Researcher: The target is a Nif11 domain-containing protein from Cyanophyceae: MAKQNAAQLLKAVKENQALKQRLKATENPEAFIKIAKESGYDFTQEELETEINKLSEEDLAAIINPGWGPRKHIHPR

The starting antibody Fv, numbered sequentially along each chain, is: VH: QVQLQESGAGLVKPSETLSLTCGVAGSSSTLYPRSWIRQPPGKGLEWIGEIRYRHYTFYNPSLKSRVTISVDTSKSQFSLKLSSVTAADTAVYYCARAGDDEGLINYFAYWGQGTLVTVSS VL: DIQMTQSPSILSASVGDRVTITCRASQSISNDLAWYQQKPGKAPTLVIYDASNLLSGVPSRFSGTESGTEFTLTISSLQPDDFATYYCQQAYFLPLTFGQGTKLEIK

Co-folded model of the target and the binder:
């Protein structure tokens, strides 16, 4: 099957809870891209950045909330 | 190669708002935490807060609600605003970014040169 | 908040000495600790991450260890370039916090 891009991944996770949970568990952008590639989606960090920047805050929170950083977080102020 | 540069006014009057911008050159910096850290002259380092992507912000509770960190639409820079400043806010202000490698996401691998902001009473 | 307590505050040493700087966390932080070096008028630079991993380009005379909530930075044979202030920083919980610093100065 042909590889799909970052935009297609971000759309697919809205309807695929297993993939969504795997992606939410990643600890950095490199791991996110690796999991996406294993799932049939091939893109660079720059391409991912471009597509993430188009998402609403609500849509992004559904995938990677609250983003990559220290393992245990305090809620945003 | 990731490079950071602080800019903004070096002198701020008490009760006014300190405002700084950090230009970020390098790949995909939006994907990585970007932080403000300050150091009063002759003293230690204090983490002010960070932004992830363009809008997830986390602030040091010690600065209460006086801090705002934001990204402009270009995503090539991020800003700090600190309201109601006093002499205690006089410090060298650094912007910093997390490292690229898997283990470095939690630490400050890239730093700006720092800019002194003086609050004159 | 997690408090990071460094000791000593000031350490006087000679070139060639083996020196140790200690940082204690107020609670368990796993290995989520970094060491930074800062020279006067300069930004800090990352030396060690995850308690014991040397950043690429850092001389092998630097090492980090942990035992419980106590973390140690060791320089096995002090060089002139190593006289600086050292900070530890925990990355386990927000807010991120630094130790108060250890100034390593020439005896």
């Amino acid at each position: 099957m042909a590889k799909q891009n970052a935009a297609q991944l971000l759309k697919a996770v809205k309807e695929n809870q297993a993939l969504k949970q795997r992606l939410k568990a990643t600890e950095n952008p490199e791991a996110f891209i690796k999991i996406a590639k294993e799932s049939g989606y091939d893109f660079t960090q720059e391409e991912l950045e471009t597509e993430i920047n188009k998402l609403s805050e609500e849509d992004l929170a559904a995938i990677i909330n609250p983003g990559w950083g220290p393992r245990k977080h305090i809620h945003p102020r | 190669q990731v490079q950071l540069q602080e800019s903004g006014a070096g002198l701020v009057k008490p009760s006014e708002t300190l405002s700084l911008t950090c230009g970020v050159a390098g790949s995909s910096s939006t994907l990585y935490p970007r932080s403000w850290i300050r150091q009063p002259p002759g003293k230690g380092l204090e983490w002010i807060g960070e932004i992830r992507y363009r809008h997830y912000t986390f602030y040091n509770p010690s600065l209460k609600s006086r801090v705002t960190i934001s990204v402009d639409t270009s995503k090539s820079q991020f800003s700090l605003k600190l309201s109601s400043v006093t002499a205690a806010d006089t410090a060298v202000y650094y912007c910093a970014r997390a490292g690229d490698d898997e283990g470095l996401i939690n630490y400050f691998a890239y730093w700006g040169q720092g800019t002194l902001v003086t609050v004159s009473s | 908040d997690i408090q990071m307590t460094q000791s000593p505050s000031i350490l006087s040493a000679s070139v060639g000495d083996r020196v140790t700087i200690t940082c204690r966390a107020s609670q368990s932080i796993s290995n989520d600790l970094a060491w930074y070096q800062q020279k006067p008028g300069k930004a800090p630079t990352l030396v060690i991450y995850d308690a014991s991993n040397l950043l690429s380009g850092v001389p092998s005379r630097f090492s980090g260890t942990e035992s419980g909530t106590e973390f140690t930075l060791t320089i096995s044979s002090l060089q002139p370039d190593d006289f600086a202030t050292y900070y530890c920083q925990q990355a386990y919980f927000l807010p991120l916090t630094f130790g108060q610093g250890t100034k390593l100065e020439i005896k």

Modeller: All structures and outcomes here are computed predictions, untested by experiment.

Researcher: Heavy-chain Asp100 grazes target Glu30, light-chain Asp32 has no steady contact, and light-chain Phe93 rests against target Lys72. Do Asp100 to Thr, Asp32 to Leu and Phe93 to Asp improve recognition?

Modeller: Yes, predicted recognition improves, making this variant the incumbent. Thr100 brushes target Glu30 and Gln45, Leu32 finds no partner, and Asp93 only skims Lys72. Removing an acid near Glu30 and adding one near Lys72 may help, but neither effect is isolated.

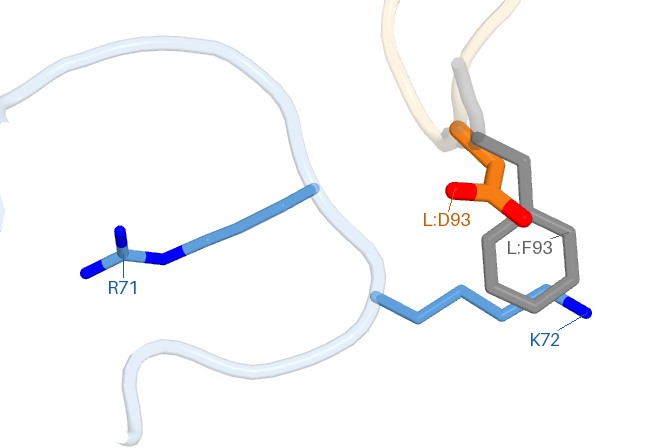
Light-chain Phe93 (gray) to Asp (orange), with target Arg71 and Lys72 in blue. Here and below, any dashes link polar atoms that lie close in one sampled model; the description keeps to bonds found in a majority of the models.

Researcher: Heavy-chain Arg52 lies along target Gly67, Trp68 and Gly69, hydrogen-bonding to the Gly67 and Pro70 backbones. Heavy-chain Asp101 and Glu102 graze target Glu30, the latter also Asn28. Is combining Arg52 to Val, Asp101 to Lys and Glu102 to Gln an improvement or a regression?

Modeller: A predicted regression. Val52 loses those bonds and hardly reaches the loop, while Lys101 and Gln102 touch little or nothing. Valine is probably too short.

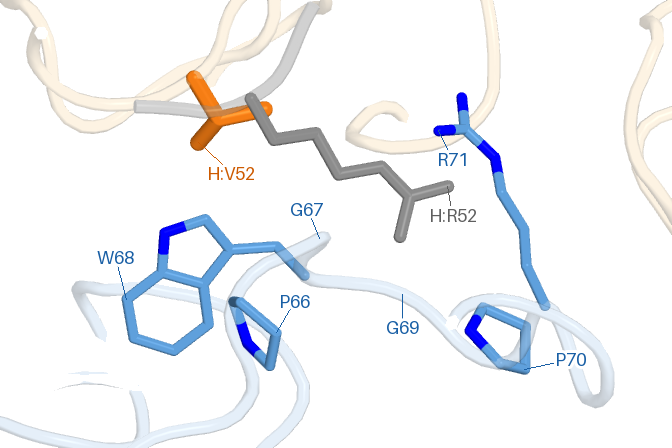
Heavy-chain Arg52 to Val, beside target Pro66 through Arg71.

Researcher: Heavy-chain Thr30 hydrogen-bonds to target Glu49, heavy-chain Pro33 sits against target Trp68, and light-chain Asp93 skims target Lys72. Do Thr30 to Asn, Pro33 to Leu and Asp93 to Glu enhance binding?

Modeller: No, predicted binding falls sharply. No reliable arrangement of the complex emerges, so contacts cannot show which mutation is responsible.

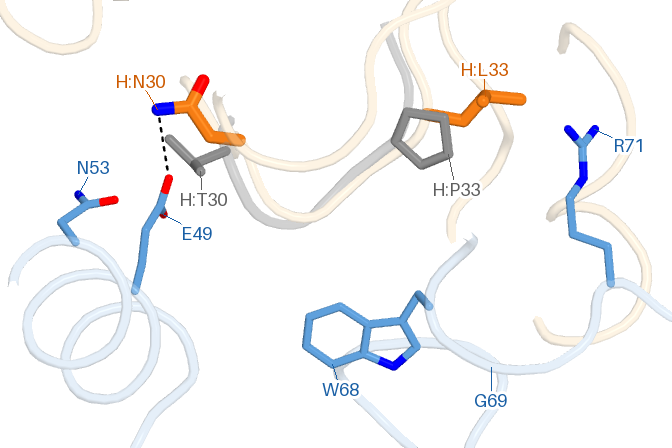
Heavy-chain Thr30 to Asn and Pro33 to Leu, with target Glu49 and Trp68.

Researcher: Heavy-chain Ile105, in CDR-H3, nestles against target Asn28 and Trp68. How does Ile105 to Tyr alter recognition?

Modeller: Predicted recognition worsens greatly. Tyrosine meets target Asn28 and Pro29 and hydrogen-bonds to Glu30, but both it and heavy-chain Pro33 lose their hold on Trp68. The new bond apparently cannot replace hydrophobic packing around that tryptophan.

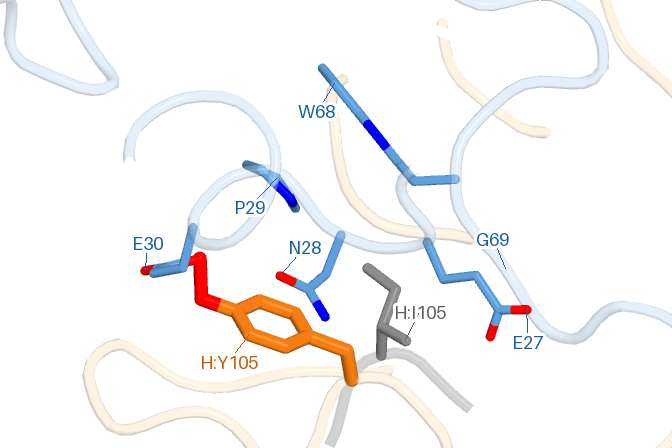
Heavy-chain Ile105 to Tyr, with target Asn28, Pro29, Glu30 and Trp68.

Researcher: Starting from the same isoleucine contacts, describe how heavy-chain Ile105 to Glu binds compared with the incumbent.

Modeller: It is predicted to bind far more weakly. Glutamate keeps target Asn28 but loses Trp68, and light-chain Leu96 leaves target Pro70. Both replacements suggest that this position needs a compact, nonpolar side chain.

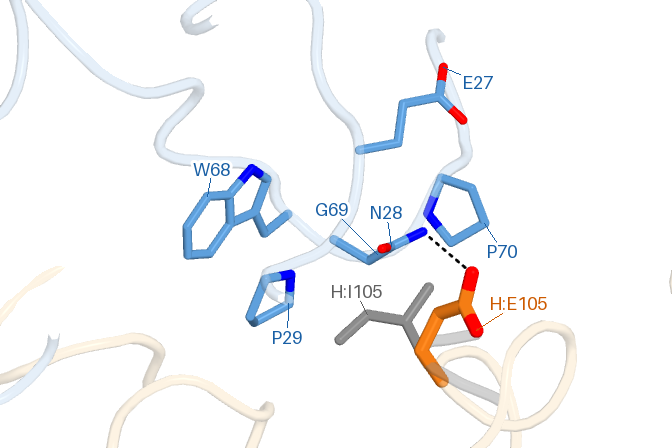
Heavy-chain Ile105 to Glu, with target Asn28, Trp68 and Pro70.

Researcher: In the heavy chain, Ser27 grazes target Glu49, Arg54 hydrogen-bonds to the target Leu55 backbone, and Asn106 meets target Pro70. Do Ser27 to Thr, Arg54 to Asp and Asn106 to His improve recognition?

Modeller: No, modelled recognition is much worse. Thr27 has no steady partner, Asp54 meets target Leu60, and His106 meets target Pro70 and Lys72. Heavy-chain Arg52 loses target Gly67 and Trp68. That disruption, or a charge against leucine, could explain the drop.

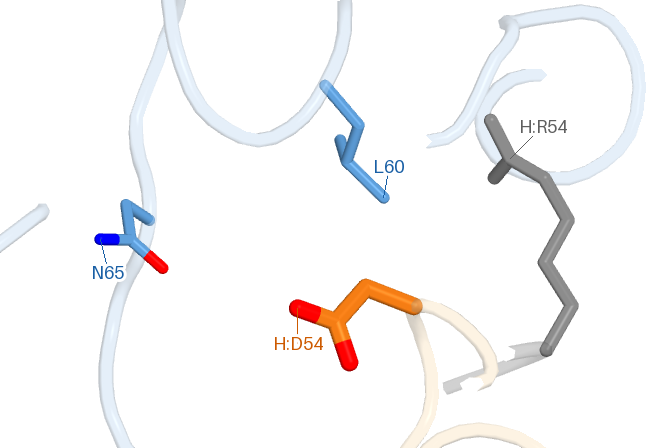
Heavy-chain Arg54 to Asp near target Leu60 and Asn65, with the old binder laid onto the new pose.

Researcher: Heavy-chain Arg52 holds the target's Trp68 loop, Arg54 its Leu55 backbone, and Ile105 its Asn28 and Trp68. Is combining Arg52 to Gln, Arg54 to Gly and Ile105 to Tyr an improvement or a regression?

Modeller: A large predicted regression, with placement too uncertain to read contacts. Tyr105 is damaging alone, so it may suffice here.

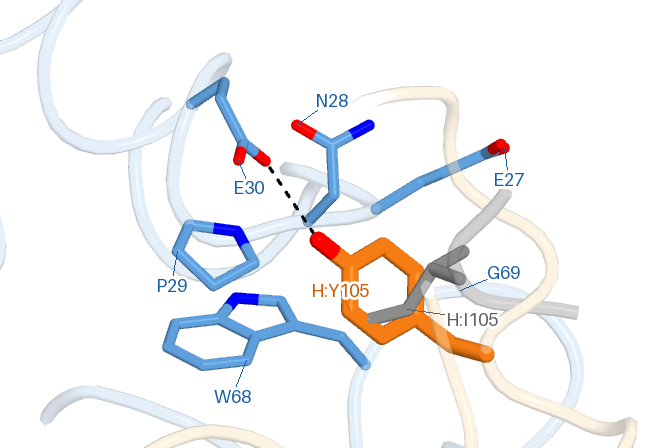
Heavy-chain Ile105 to Tyr, with target Asn28, Glu30 and Trp68.

Researcher: Heavy-chain Arg54 bonds to target Leu55, Asp101 brushes target Glu30, and Asn106 touches target Pro70. Do Arg54 to Met, Asp101 to Arg and Asn106 to Tyr enhance binding?

Modeller: No, they greatly reduce predicted binding. Without a dependable structure, the cause remains unclear.

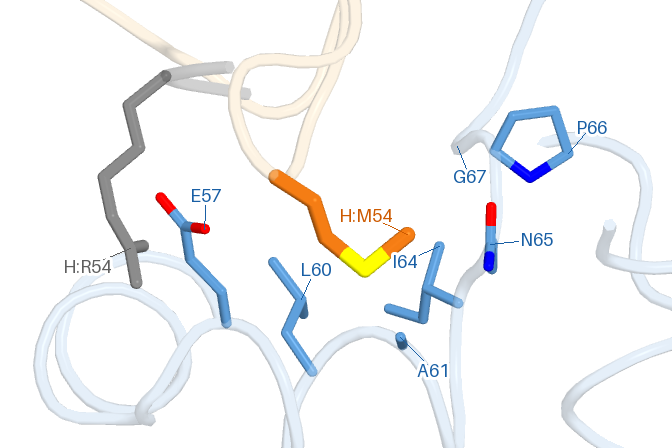
Heavy-chain Arg54 to Met, laid onto the earlier design's pose, with target Glu57, Leu60 and Ile64.

Researcher: Heavy-chain Tyr53, in CDR-H2, sits among target Ile52, Leu60, Ile64, Gly67 and Trp68. How does Tyr53 to Leu alter recognition?

Modeller: Predicted recognition improves, and this becomes the incumbent. Leucine keeps all those partners except Ile52, whose backbone now bonds to heavy-chain Arg54, although heavy-chain Arg52 loses its bond to Gly67. This largely hydrophobic patch seems to fit leucine better than a bulky ring bearing a hydroxyl.

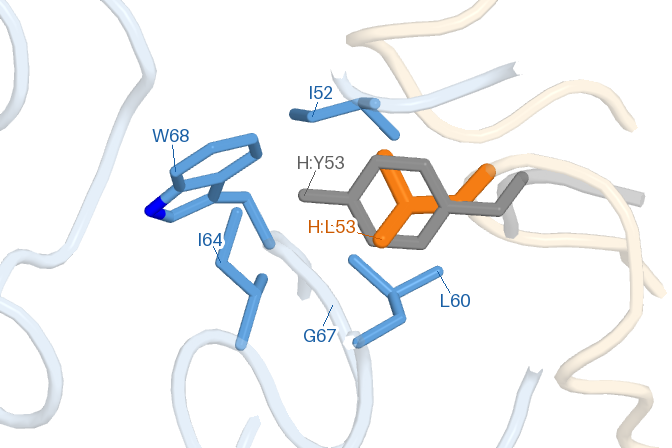
Heavy-chain Tyr53 to Leu, with target Ile52, Leu60, Ile64 and Trp68.

Researcher: Heavy-chain Pro33 touches target Trp68, Tyr56 lines target Ile64 through Pro66 and bonds to the Ile64 backbone, and Thr100 grazes target Glu30. With Pro33 to Phe, Tyr56 to Met and Thr100 to Tyr, how does binding compare?

Modeller: It is expected to be far weaker, and the antibody has no trustworthy placement. Both variants replacing Pro33 fare badly, hinting that its small, rigid ring matters, though neither isolates it.

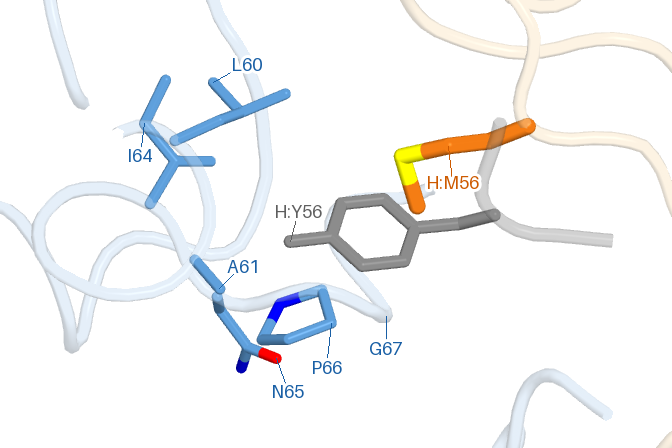
Heavy-chain Tyr56 to Met, with target Ile64, Asn65 and Pro66.

Researcher: Heavy-chain Thr30 bonds to target Glu49, Arg54 bonds to the target Ile52 and Leu55 backbones, and Ile105 contacts target Trp68. Do Thr30 to Arg, Arg54 to Ala and Ile105 to Tyr improve recognition?

Modeller: No, computed recognition worsens sharply. New contacts cannot be assigned reliably, but Tyr105 is again a plausible cause.

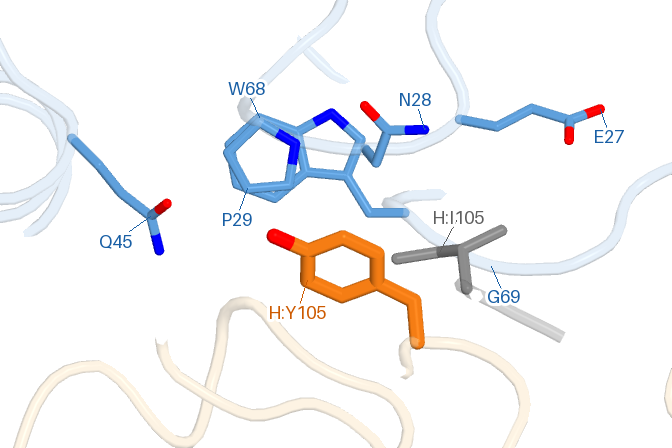
Heavy-chain Ile105 to Tyr, with target Asn28, Gln45 and Trp68.

Researcher: Given those backbone bonds to target Ile52 and Leu55, is heavy-chain Arg54 to Pro alone an improvement or a regression?

Modeller: Neither; it is predicted to perform on par, so the incumbent stays. Proline trades the bonds for packing against Ile52, while heavy-chain Tyr56 gains contact with target Leu60 and a bond to the Ala61 backbone. These may compensate, so losing Arg54 need not explain the earlier drops.

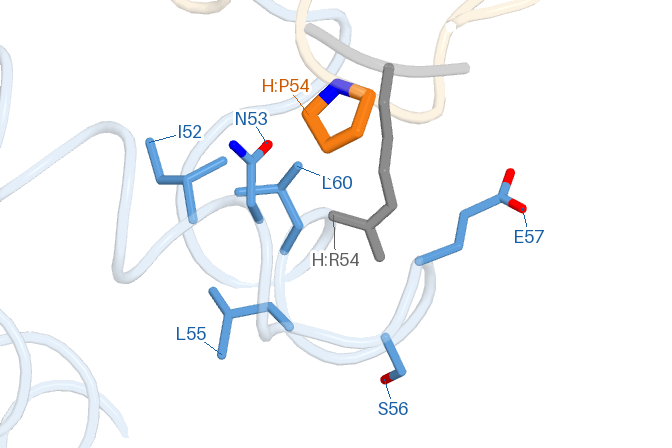
Heavy-chain Arg54 to Pro, with target Ile52, Leu55 and Leu60.

Researcher: Heavy-chain His55 touches target Glu57, heavy-chain Asp101 now lacks a steady partner, and light-chain Leu96 meets target Pro70. Do His55 to Leu, Asp101 to Gly and Leu96 to Ile enhance binding?

Modeller: Yes, they enhance predicted binding, and all pass into the incumbent. The new leucine reaches target Leu60 as well as Glu57, the Gly101 backbone hydrogen-bonds to target Glu30, and Ile96 keeps Pro70. Wider hydrophobic contact and a flexible, uncharged residue beside Glu30 could both contribute.

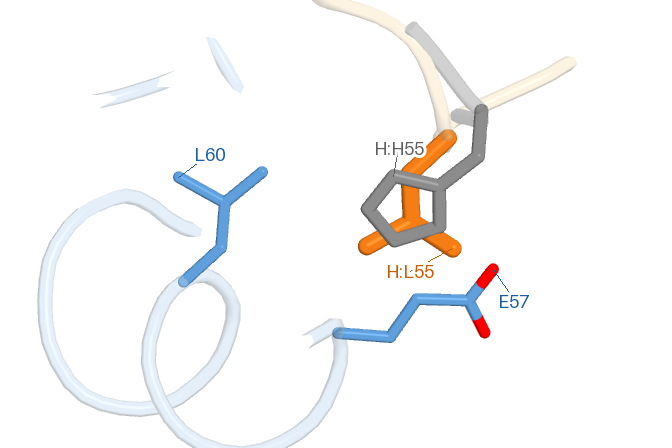
Heavy-chain His55 to Leu, with target Glu57 and Leu60.

Researcher: Heavy-chain Arg52 follows target Gly67 through Pro70, and heavy-chain Tyr56 follows target Ile64 through Gly67, each bonding to the backbone. Light-chain Asp93 contacts target Lys72 and His73. How do Arg52 to Ile, Tyr56 to Phe and Asp93 to Ser alter recognition?

Modeller: Predicted recognition worsens. Ile52 merely brushes target Trp68 and Arg71, Phe56 keeps only target Asn65, and Ser93 disengages. Losing the polar groups that hold this loop is a likely reason, though the mutations' shares are unknown.

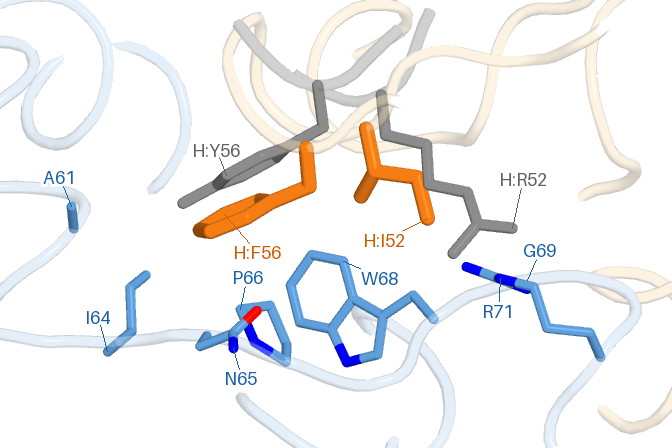
Heavy-chain Tyr56 to Phe and Arg52 to Ile, with target Ile64, Asn65, Trp68 and Arg71.

Researcher: Heavy-chain Phe58 rests against target Pro66 and Ile74. Describe how Phe58 to Tyr binds compared with the incumbent.

Modeller: Predicted binding is about the same, so phenylalanine stays. Tyrosine keeps Ile74 and swaps packing against Pro66 for a hydrogen bond to its backbone, apparently an even exchange.

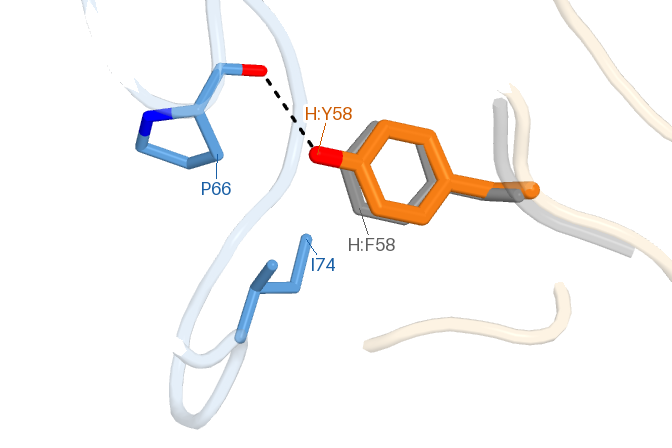
Heavy-chain Phe58 to Tyr, with target Pro66 and Ile74.

Researcher: Heavy-chain Ser29 and Thr100 skim target Glu49 and Glu30 respectively, and Phe58 has the same partners as before. Do Ser29 to Tyr, Phe58 to Trp and Thr100 to Pro improve recognition?

Modeller: No; predicted recognition is essentially unaffected, and the incumbent stands. The Tyr29 backbone bonds to Glu49, while Trp58 and Pro100 keep their predecessors' contacts. Packing gains and losses elsewhere may cancel.

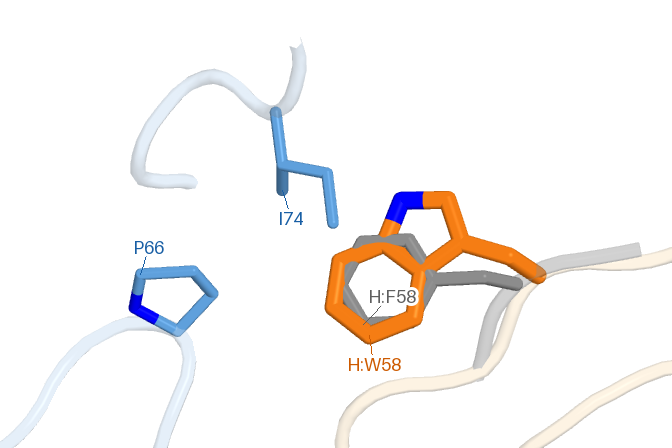
Heavy-chain Phe58 to Trp, with target Pro66 and Ile74.

Researcher: Heavy-chain Leu31 nestles among target Pro29, Gln45, Leu48, Glu49 and Trp68. Heavy-chain Arg52 holds the Trp68 loop, and Phe58 meets target Pro66 and Ile74. Is combining Leu31 to Ile, Arg52 to Ala and Phe58 to Tyr an improvement or a regression?

Modeller: A predicted regression. Ile31 retains only Pro29 and Glu49, Ala52 scarcely reaches the loop, and Tyr58 bonds to Pro66 and meets target Arg71. Since Tyr58 alone is neutral, the other mutations probably carry the cost.

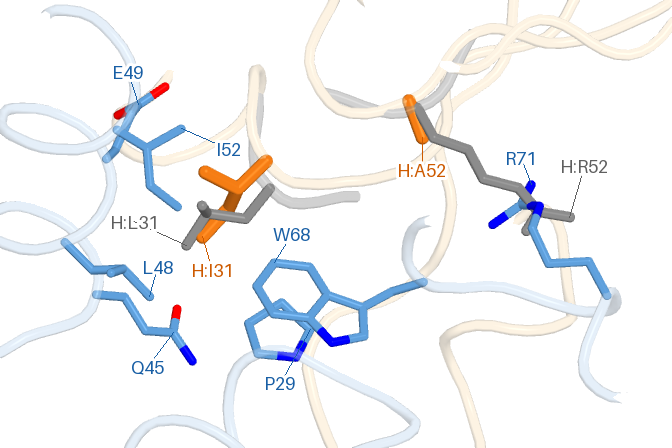
Heavy-chain Leu31 to Ile and Arg52 to Ala, with target Pro29, Leu48, Glu49 and Trp68.

Researcher: Heavy-chain Tyr32 covers target Pro29 and bonds to target Glu30 and Gln45. Heavy-chain Leu53 contacts target Leu60, Ile64 and Trp68, and heavy-chain Gly101 bonds to Glu30. How do Tyr32 to Gln, Leu53 to Val and Gly101 to Asn alter recognition?

Modeller: Modelled recognition worsens. Gln32 and Asn101 lose those hydrogen bonds, and Val53 falls short of Leu60. Both polar and hydrophobic losses plausibly matter.

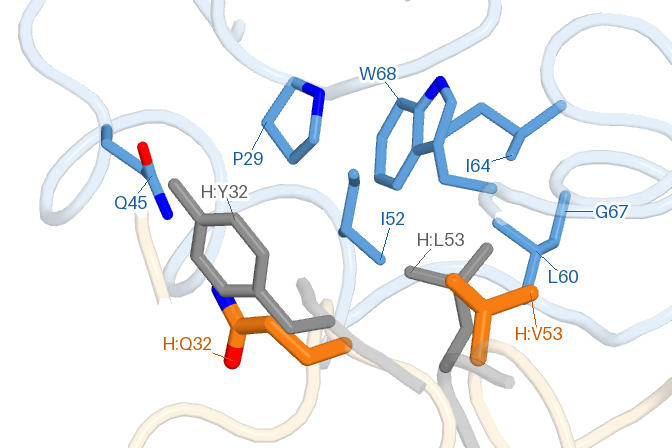
Heavy-chain Leu53 to Val and Tyr32 to Gln, with target Pro29, Gln45, Leu60 and Trp68.

Researcher: Which design ranks highest overall?

Modeller: The incumbent carrying heavy-chain Leu53, Leu55, Thr100 and Gly101 with light-chain Leu32, Asp93 and Ile96. It is predicted to bind far better than the start, with a confidently modelled interface: VH: QVQLQESGAGLVKPSETLSLTCGVAGSSSTLYPRSWIRQPPGKGLEWIGEIRLRLYTFYNPSLKSRVTISVDTSKSQFSLKLSSVTAADTAVYYCARAGTGEGLINYFAYWGQGTLVTVSS VL: DIQMTQSPSILSASVGDRVTITCRASQSISNLLAWYQQKPGKAPTLVIYDASNLLSGVPSRFSGTESGTEFTLTISSLQPDDFATYYCQQAYDLPITFGQGTKLEIK

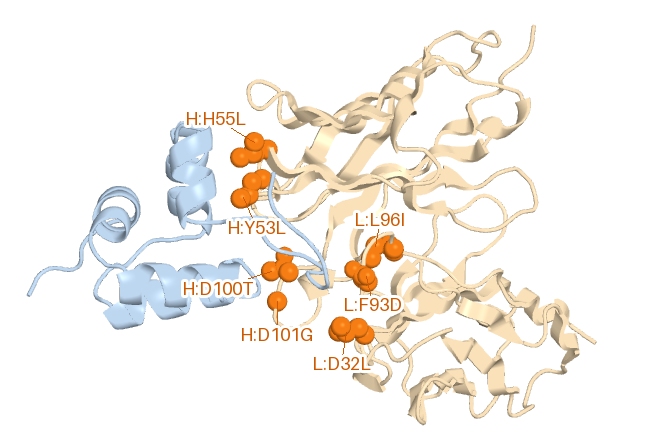
The final complex, with the target pale blue, the binder pale orange and side chains differing from the start as orange spheres.

Researcher: What does this target want from a binder?

Modeller: The predictions favor fitted aliphatic side chains around target Trp68, Leu60 and Ile64. Single mutations support heavy-chain Ile105 and Leu53, while combined ones suggest heavy-chain Leu31, Pro33 and Leu55.

They also appear to favor heavy-chain Arg52 and Tyr56, which reach the target loop's backbone, and hydrogen bonds from heavy-chain Thr30, Tyr32 and Gly101 to target Glu49 or Glu30. Light-chain Asp93 may complement target Lys72. Heavy-chain position 58 accepts different aromatic rings, and 54 tolerates proline.

Above all, they argue against tyrosine or glutamate at heavy-chain 105. More tentatively, they disfavor shortening heavy-chain Arg52, enlarging heavy-chain Pro33, or placing acids beside target Glu30.